Biochemist: The target is the Vibrio ribosomal-protein-S5p-alanine acetyltransferase, with this sequence: MGAKRDAGFFQVDTWASKLLKLEELHRLGLAYYCLIFDADTKEMKGTVSFSNLVRFPFHSCNLGYSLAEDAQGQGYMRRALSMAIPYMFEYQNMHRIAASYMPHNKRSEAVLENMGFEREGFAKDYLLINGKWEDHILTSLHNPNWKQA

The starting binder is a nanobody: QVQLVESGGGVVQTGDSLMLSCTVSGHVDSDKWMGWFRQTPRKQREFVAAIKTSSGSTIYGNSVKGRFTVSRDNAKNMVYLRMNSLKPEDTAVYFCAVMRILPSPDVILVRLLYWGQGTQVTVSS

A model of the two together, with the target as the first chain:
Amino acid sequence: MGAKRDAGFFQVDTWASKLLKLEELHRLGLAYYCLIFDADTKEMKGTVSFSNLVRFPFHSCNLGYSLAEDAQGQGYMRRALSMAIPYMFEYQNMHRIAASYMPHNKRSEAVLENMGFEREGFAKDYLLINGKWEDHILTSLHNPNWKQA
Amino acid sequence: QVQLVESGGGVVQTGDSLMLSCTVSGHVDSDKWMGWFRQTPRKQREFVAAIKTSSGSTIYGNSVKGRFTVSRDNAKNMVYLRMNSLKPEDTAVYFCAVMRILPSPDVILVRLLYWGQGTQVTVSS
Repeated sequence: MGAKRDAGFFQVDTWASKLLKLEELHRLGLAYYCLIFDADTKEMKGTVSFSNLVRFPFHSCNLGYSLAEDAQGQGYMRRALSMAIPYMFEYQNMHRIAASYMPHNKRSEAVLENMGFEREGFAKDYLLINGKWEDHILTSLHNPNWKQA
Repeated sequence: QVQLVESGGGVVQTGDSLMLSCTVSGHVDSDKWMGWFRQTPRKQREFVAAIKTSSGSTIYGNSVKGRFTVSRDNAKNMVYLRMNSLKPEDTAVYFCAVMRILPSPDVILVRLLYWGQGTQVTVSS
């Protein structure tokens, strides 16, 4: 046991506890978390996550993603989603993937539109971000090949 | 169910070498990758290295390539990370993980399946 934390101080980020929670959700089939790397340089460029998986009667999940600042505008997210979304439709038999973005977030808008997501609503004061409740545009993508189990 | 336990962390000096070990309990399919990522005190999770269970093919993060080596012992069901020429920026909690890797010509997508509690490595100036 080389690593030891002092009882009264948590100087290290609580990342270990976040990883344990994510692992539990993954084992229960409630979340899927993916890392994006450049195939040539092997540099990490971002993440893709599917969360809030609900089976019957919704068969739906929520898409989240992020890119490193130096990875923006280079197509990494589009290429990653072109692999990850089919996995969720084909192997996890999801009917619907939901994603939302703040109205001024043109990067997210472009990514979701390029992947075929369609706007279905507007959510007022949807998420608390930096101390302010922010509006979001709601979108979804549907599985044309969903199978009744 | 797969469980992973890391060991071998500690406090070392700049320029030192250290080897981390990961004991893997449970079955890991031959098409999966096993390896390491790390969490620094103020940074998000970084990919370090991985090795494919079946072929022994390896992938390294850019910041550790040439200094770190990932390897495995199938008979003992163990994964290792040999870290040479350590720098203060290598200070982190190191996590062993099992992952699925989906390659393409442009992008590699890594899905994390299992990971351990981590082991602390501290590199002094």

Where do they meet?

Structural biologist: The binder's CDR3 runs along a target strand, making backbone hydrogen bonds to L35, F37 and A39, and reaches the helix carrying R79, M83 and Y87. The binder's framework covers target W15 and L19. All structures and binding effects here are computed, not measured. Numbering is sequential along each chain, not by antibody convention. Each mutant is compared with the template, the best design so far.

Biochemist: Which way is affinity predicted to shift with D106G and Y114F in CDR3?

Structural biologist: Neither way, appreciably, so the template stays. Glycine keeps the backbone hydrogen bond to target A39 but gives up the salt bridge to R79, while F114 loses a faint contact with target E23. That salt bridge seems dispensable here.

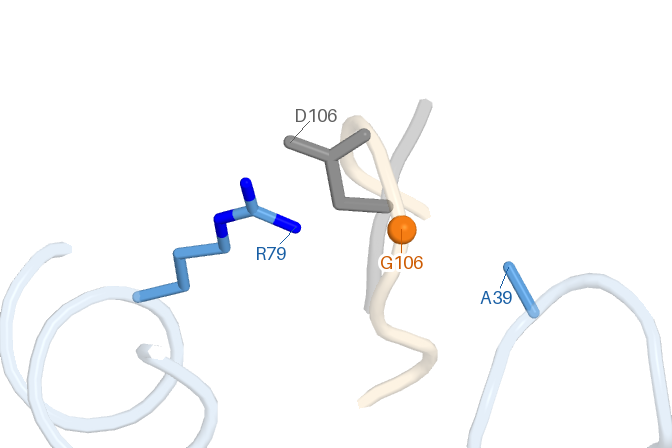
D106G is shown near target A39 and R79, with the old side chain gray, the new one orange and target residues blue. Throughout, dashed lines are the polar contacts of just the one model drawn; the discussion ignores those that don't recur across predictions.

Biochemist: Does modelled binding improve with I59L in CDR2 and P105F in CDR3?

Structural biologist: No, it declines, and both are dropped. I59 rests against target K42, a contact leucine fails to hold. F105 only grazes target A39, as proline does, and binder F95 loses target A16. Either substitution could be responsible.

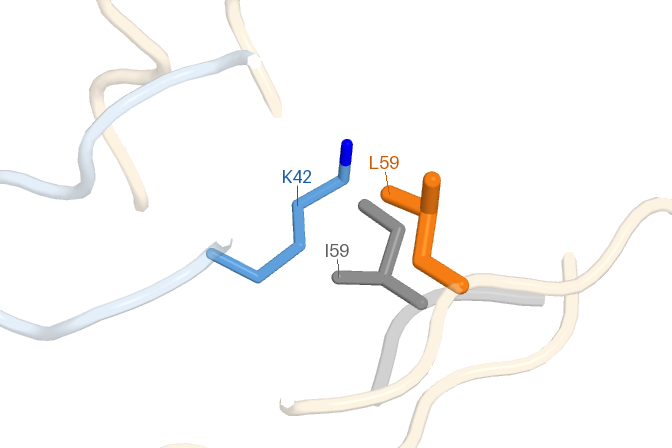
I59L is shown with target K42.

Biochemist: Are P103R and L113Y likely to make the binder stickier?

Structural biologist: Yes, likely stickier, and this mutant becomes the template. Position 103 still only brushes target M83. Y113 keeps a light touch on target H26 and adds one on Y87, while binder R111 stops packing against that tyrosine. These small changes don't explain the gain.

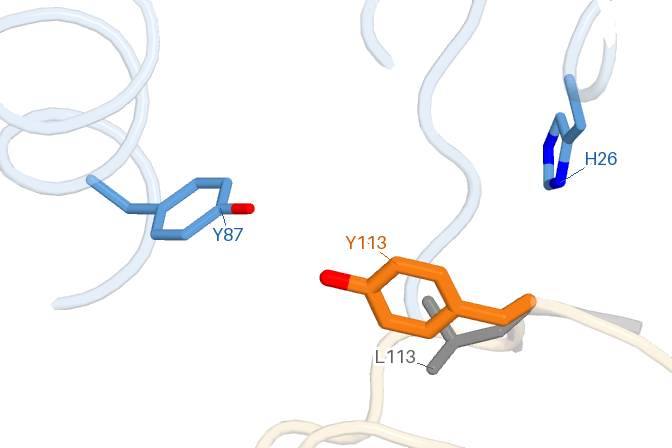
L113Y is shown with target H26 and Y87.

Biochemist: Would R103L with I108V be expected to raise or lower binding?

Structural biologist: Lower it, by a lot, so neither is kept. Valine retains the backbone bond to target F37 and the packing on A39 but, one carbon shorter than isoleucine, no longer reaches K42. L103 loses the faint contact with target M83. Lost reach at 108 may contribute.

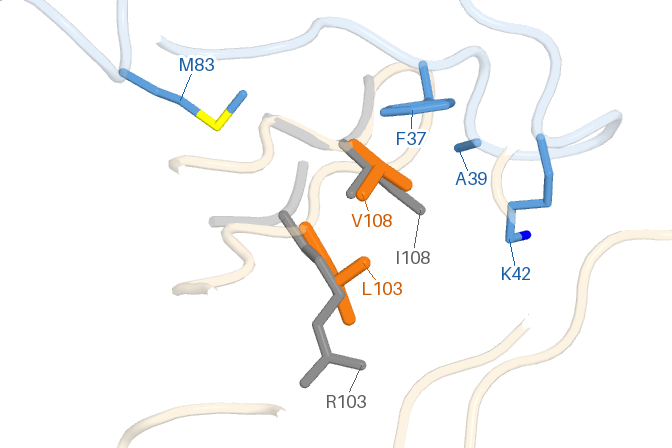
I108V and R103L are shown with target F37, A39, K42 and M83.

Biochemist: Where does computed affinity move with R103E and L112F?

Structural biologist: Downward, and the template stands. E103 skims target M83 much as arginine does. F112 keeps target W15 and L35 and adds L19, but loses the hydrogen bonds that leucine's backbone makes to Y33 and H26. The ring may displace the binder's strand, though the charge reversal could also matter.

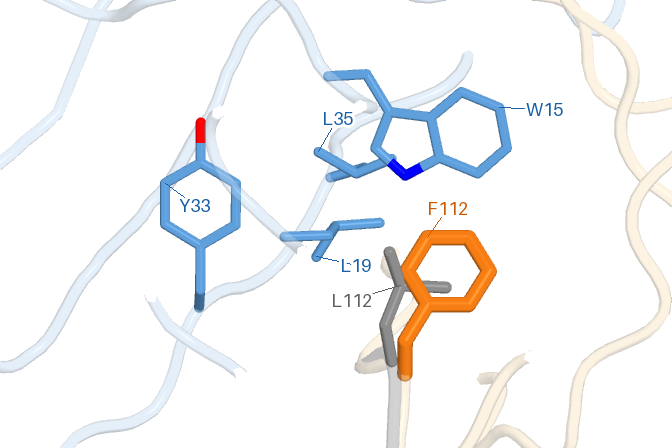
L112F is shown with target W15, L19, Y33 and L35.

Biochemist: Can the S104D mutant out-bind the template in the predictions?

Structural biologist: Yes, it can, and it takes over as template. Serine packs against target M83, whereas aspartate sits lightly near A39, R79 and M83, and binder D106 gains packing on that arginine. A negative charge near target R79 plausibly helps, and this time the gain belongs to a single substitution.

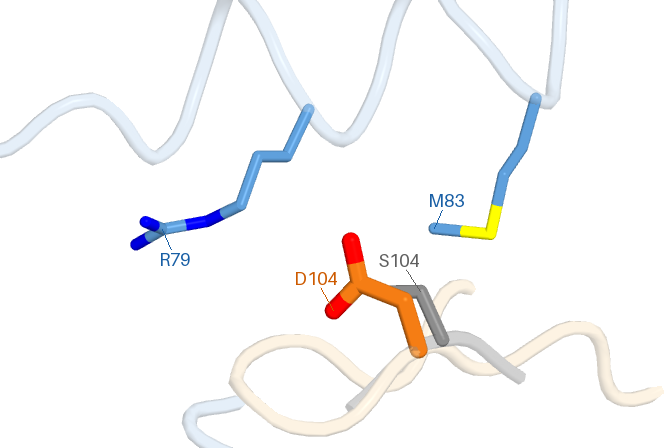
S104D is shown with target R79 and M83.

Biochemist: What shift in affinity is predicted for D106N with L109I?

Structural biologist: A drop, so both are discarded. Neutral asparagine keeps the backbone bond to target A39 but loses the salt bridge to R79. I109 still contacts target C34 and M83, exchanging A84 for A80, and binder L112 loses packing on target Y33. Since glycine is tolerated at 106, I suspect isoleucine's branching near the backbone, but the pair leaves that unproven.

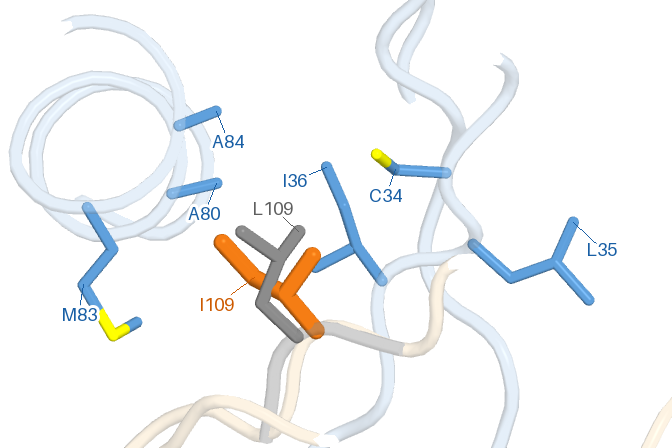
L109I is shown with target C34, A80, M83 and A84.

Biochemist: Is computed binding any better with D106E and R111I?

Structural biologist: Yes, it improves, and both enter the template. Glutamate makes the same contacts as aspartate. R111 lies against target Y32 and C34, while I111 packs on C34 and Y87, and binder R100 gains target Y91. A compact hydrophobic side chain may suit that cysteine and aromatic ring better than a long charged one.

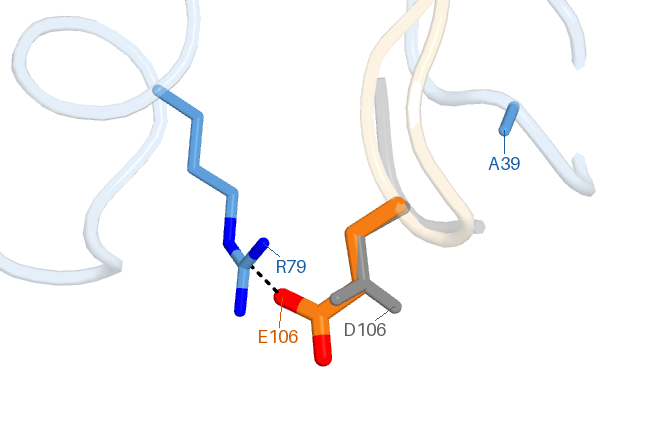
D106E is shown with target A39 and R79.

Biochemist: Should V107F with L112M give a stickier binder?

Structural biologist: No, likely less sticky, so the template is unchanged. F107 adds target I36 and A80 to valine's Y76, R79 and M83, but its neighbour I108 loses target A39. M112 reproduces leucine's contacts with target Y33 and L35. The ring may crowd the loop, so touching more need not mean fitting better.

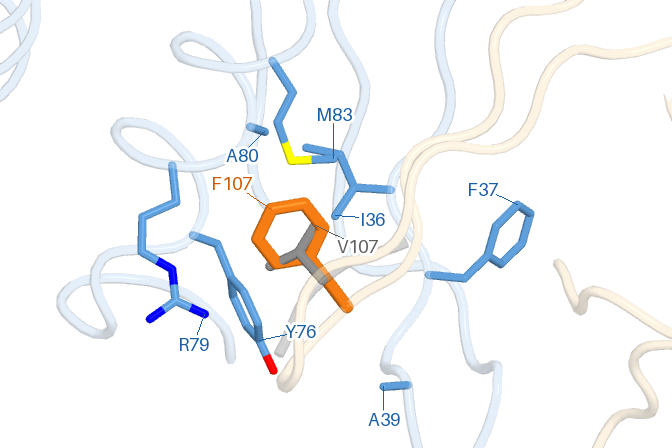
V107F is shown with target I36, Y76, R79, A80 and M83.

Biochemist: Do you expect R100F and L109F to raise or lower binding?

Structural biologist: Neither; it likely stays level, and we keep the template. F100 lies against target Y87 and Y91, as arginine does. F109 retains target C34, M83 and A84 and extends to I36, V48 and A80. This hydrophobic pocket between strand and helix apparently has room for a ring.

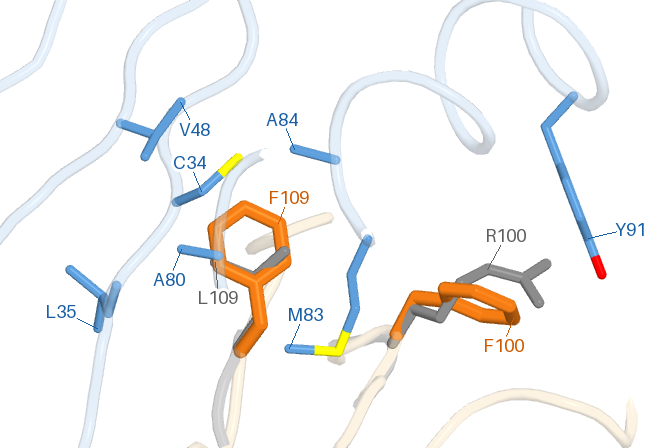
L109F and R100F are shown with target C34, V48, A80, M83, A84 and Y91.

Biochemist: Which direction does modelled affinity take with V107M and I108L?

Structural biologist: Downward, so neither carries forward. M107 gains target I36 and A80 but lets go of Y76. L108 holds target K42 and the backbone bond to F37, yet loses A39. Both mutants with a larger residue at 107 lose that packing on target A39, which hints at crowding, though each has a second substitution.

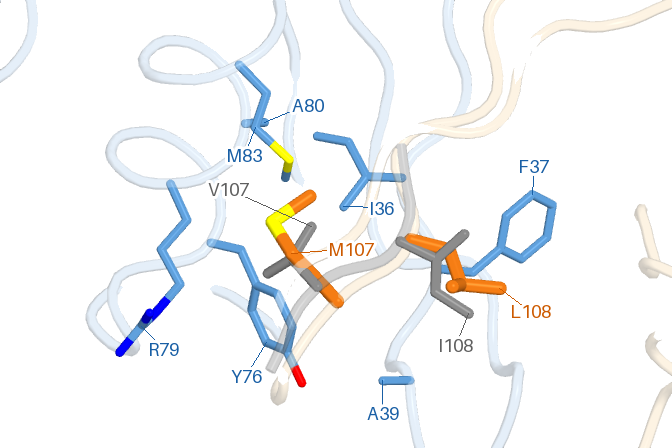
V107M and I108L are shown with target I36, F37, A39, Y76 and A80.

Biochemist: Is R103Q predicted to out-bind the template?

Structural biologist: No, it ties, and arginine stays. Both side chains merely graze target M83. A positive charge at 103 therefore seems unnecessary.

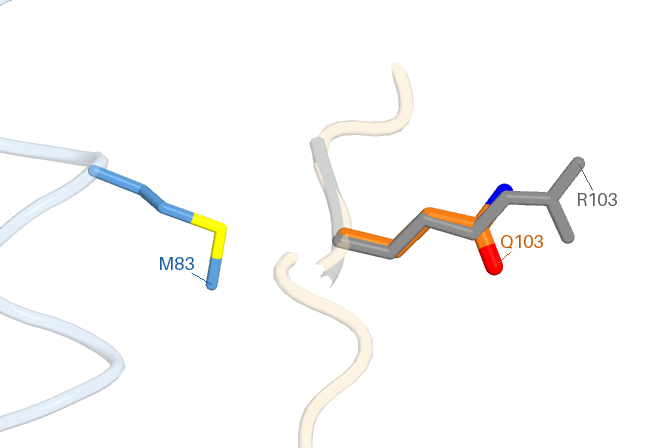
R103Q is shown with target M83.

Biochemist: How do E106D and I108F shift predicted affinity?

Structural biologist: Hardly at all, so the template holds. D106 keeps the salt bridge to target R79. F108 preserves the backbone bond and the packing on target A39 and K42, and also leans on target F37. Unlike valine or leucine, it covers everything isoleucine does, which may explain why it is tolerated.

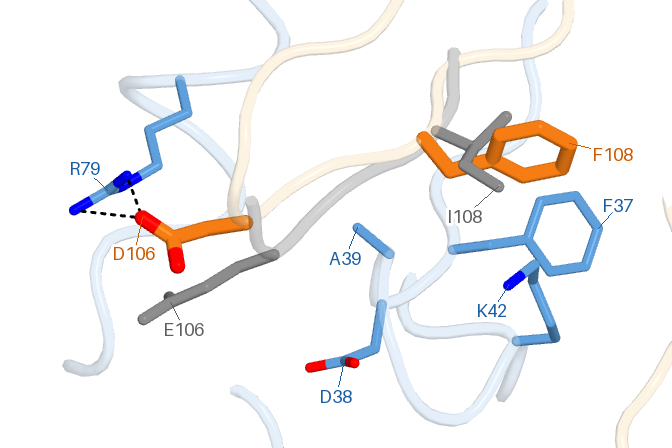
I108F and E106D are shown with target F37, A39, K42 and R79.

Biochemist: Does the L102Y and L109K mutant show improved binding in the model?

Structural biologist: No, it declines sharply and is set aside. In the template, L102 packs on target M83, and L109 on target C34, M83 and A84. The mutant cannot be placed reliably, so its contacts are unknown. Burying a lysine's charge in that hydrophobic pocket is a plausible cause, but Y102 may share the blame.

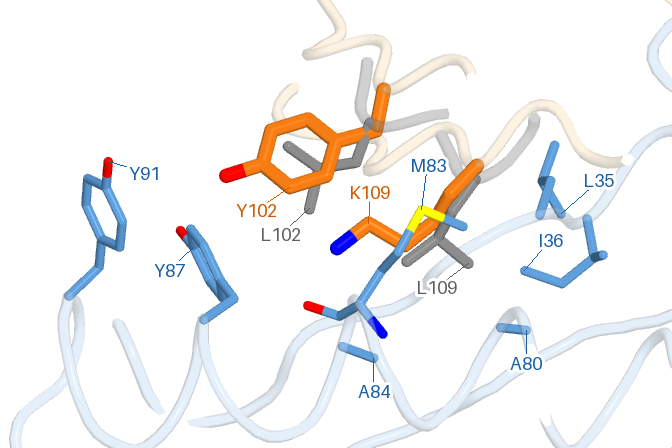
L109K and L102Y are shown with target A80, M83, A84 and Y87.

Biochemist: Is the binder likely to be stickier with D104T and L109F?

Structural biologist: No, likely unchanged, and neither is adopted. D104 forms a salt bridge with target R79 in the current template, and threonine trades it for packing on M83. F109 again reaches target I36, V48 and A80. Either the new packing offsets the lost charge, or that bridge matters little in this setting.

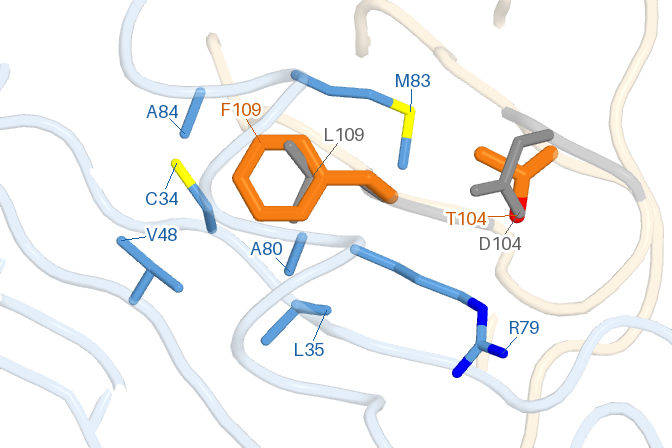
L109F and D104T are shown with target C34, V48, R79, A80, M83 and A84.

Biochemist: Would P105K with I108W be expected to strengthen or weaken binding?

Structural biologist: Neither, most likely, so the template remains. K105 hardly meets target A39, just like proline. W108 keeps the backbone bond to target F37 and the packing on A39 and K42. Position 108 seems open enough to accept bulk without profiting from it.

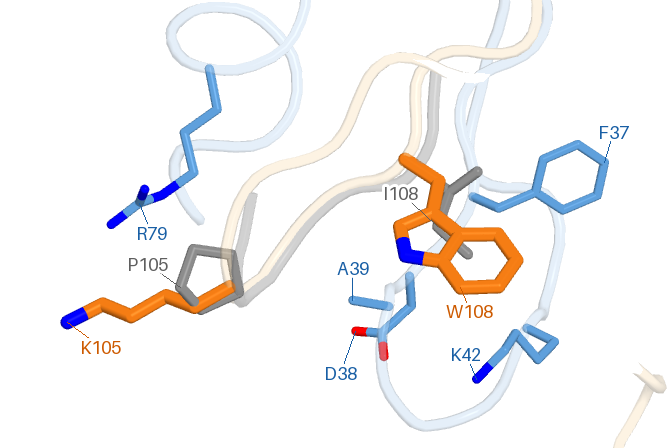
I108W and P105K are shown with target F37, A39 and K42.

Biochemist: Where does computed affinity go with E106D alone?

Structural biologist: It stays about level, and glutamate is retained. Either acid makes the backbone bond to target A39 and the salt bridge to R79. Because this undoes half of the D106E and R111I pair at no evident cost, R111I probably supplies that gain.

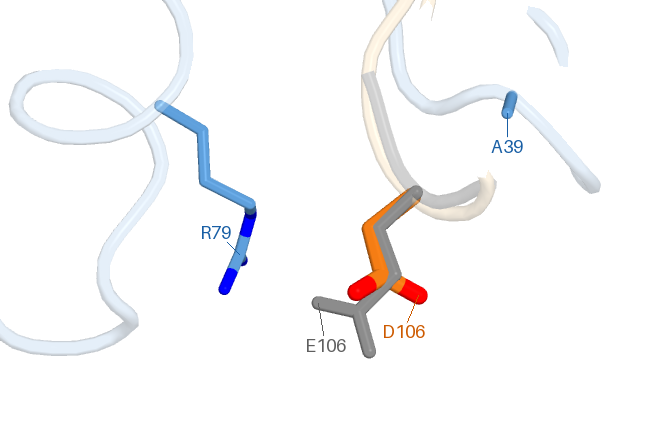
E106D is shown with target A39 and R79.

Biochemist: Can R100K with Y113F beat the template on predicted binding?

Structural biologist: No, it ties, and the template stays. K100 keeps target Y87 but loses Y91. Without a hydroxyl, F113 gives up tyrosine's hydrogen bond to target Y87, while its backbone bonds to target H26. Neither lost contact appears essential.

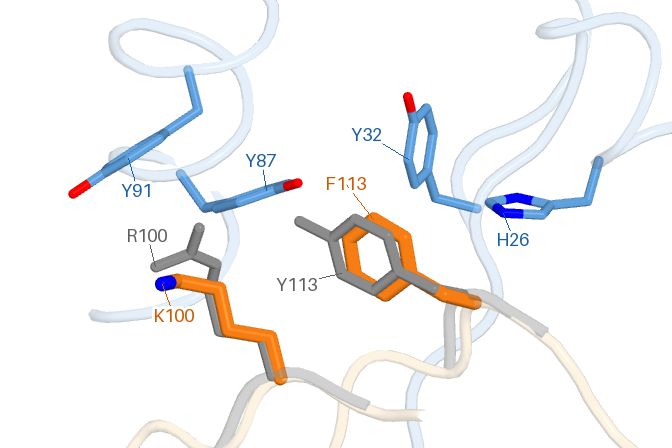
Y113F and R100K are shown with target H26, Y87 and Y91.

Biochemist: Which design is best overall?

Structural biologist: The one carrying P103R, S104D, D106E, R111I and L113Y. It is predicted to bind far better than the start, with a confidently modelled interface. Its sequence is: QVQLVESGGGVVQTGDSLMLSCTVSGHVDSDKWMGWFRQTPRKQREFVAAIKTSSGSTIYGNSVKGRFTVSRDNAKNMVYLRMNSLKPEDTAVYFCAVMRILRDPEVILVILYYWGQGTQVTVSS

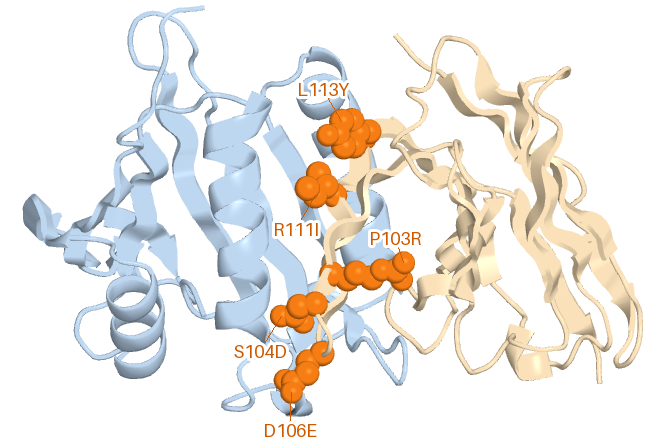
The whole final complex is shown with the target pale blue, the binder pale orange and side chains that differ from the start as orange spheres.

Biochemist: So what does this target want from a binder?

Structural biologist: The predictions favor a CDR3 that pairs with the target's strand, with binder 106, 108, 110 and 112 making backbone bonds to target A39, F37, L35 and Y33. Framework residues flank it, including binder W115 against target L19, L22 and E23.

Along that CDR3, they favor a small valine at 107, leucine or phenylalanine in the pocket at 109, isoleucine at 111 against target C34 and Y87, and leucine at 112. Position 108 does best with isoleucine or an aromatic that reaches both target A39 and K42. Aspartate at 104 suits the region near target R79, although neither its salt bridge nor the one from 106 looks indispensable. Positions 100 and 113 accept some variation.

They disfavor lysine or isoleucine at 109, valine or leucine at 108, larger residues at 107, replacing L112, and leucine or glutamate at 103. Those cautions all come from paired substitutions, so the blame on any one residue is an inference.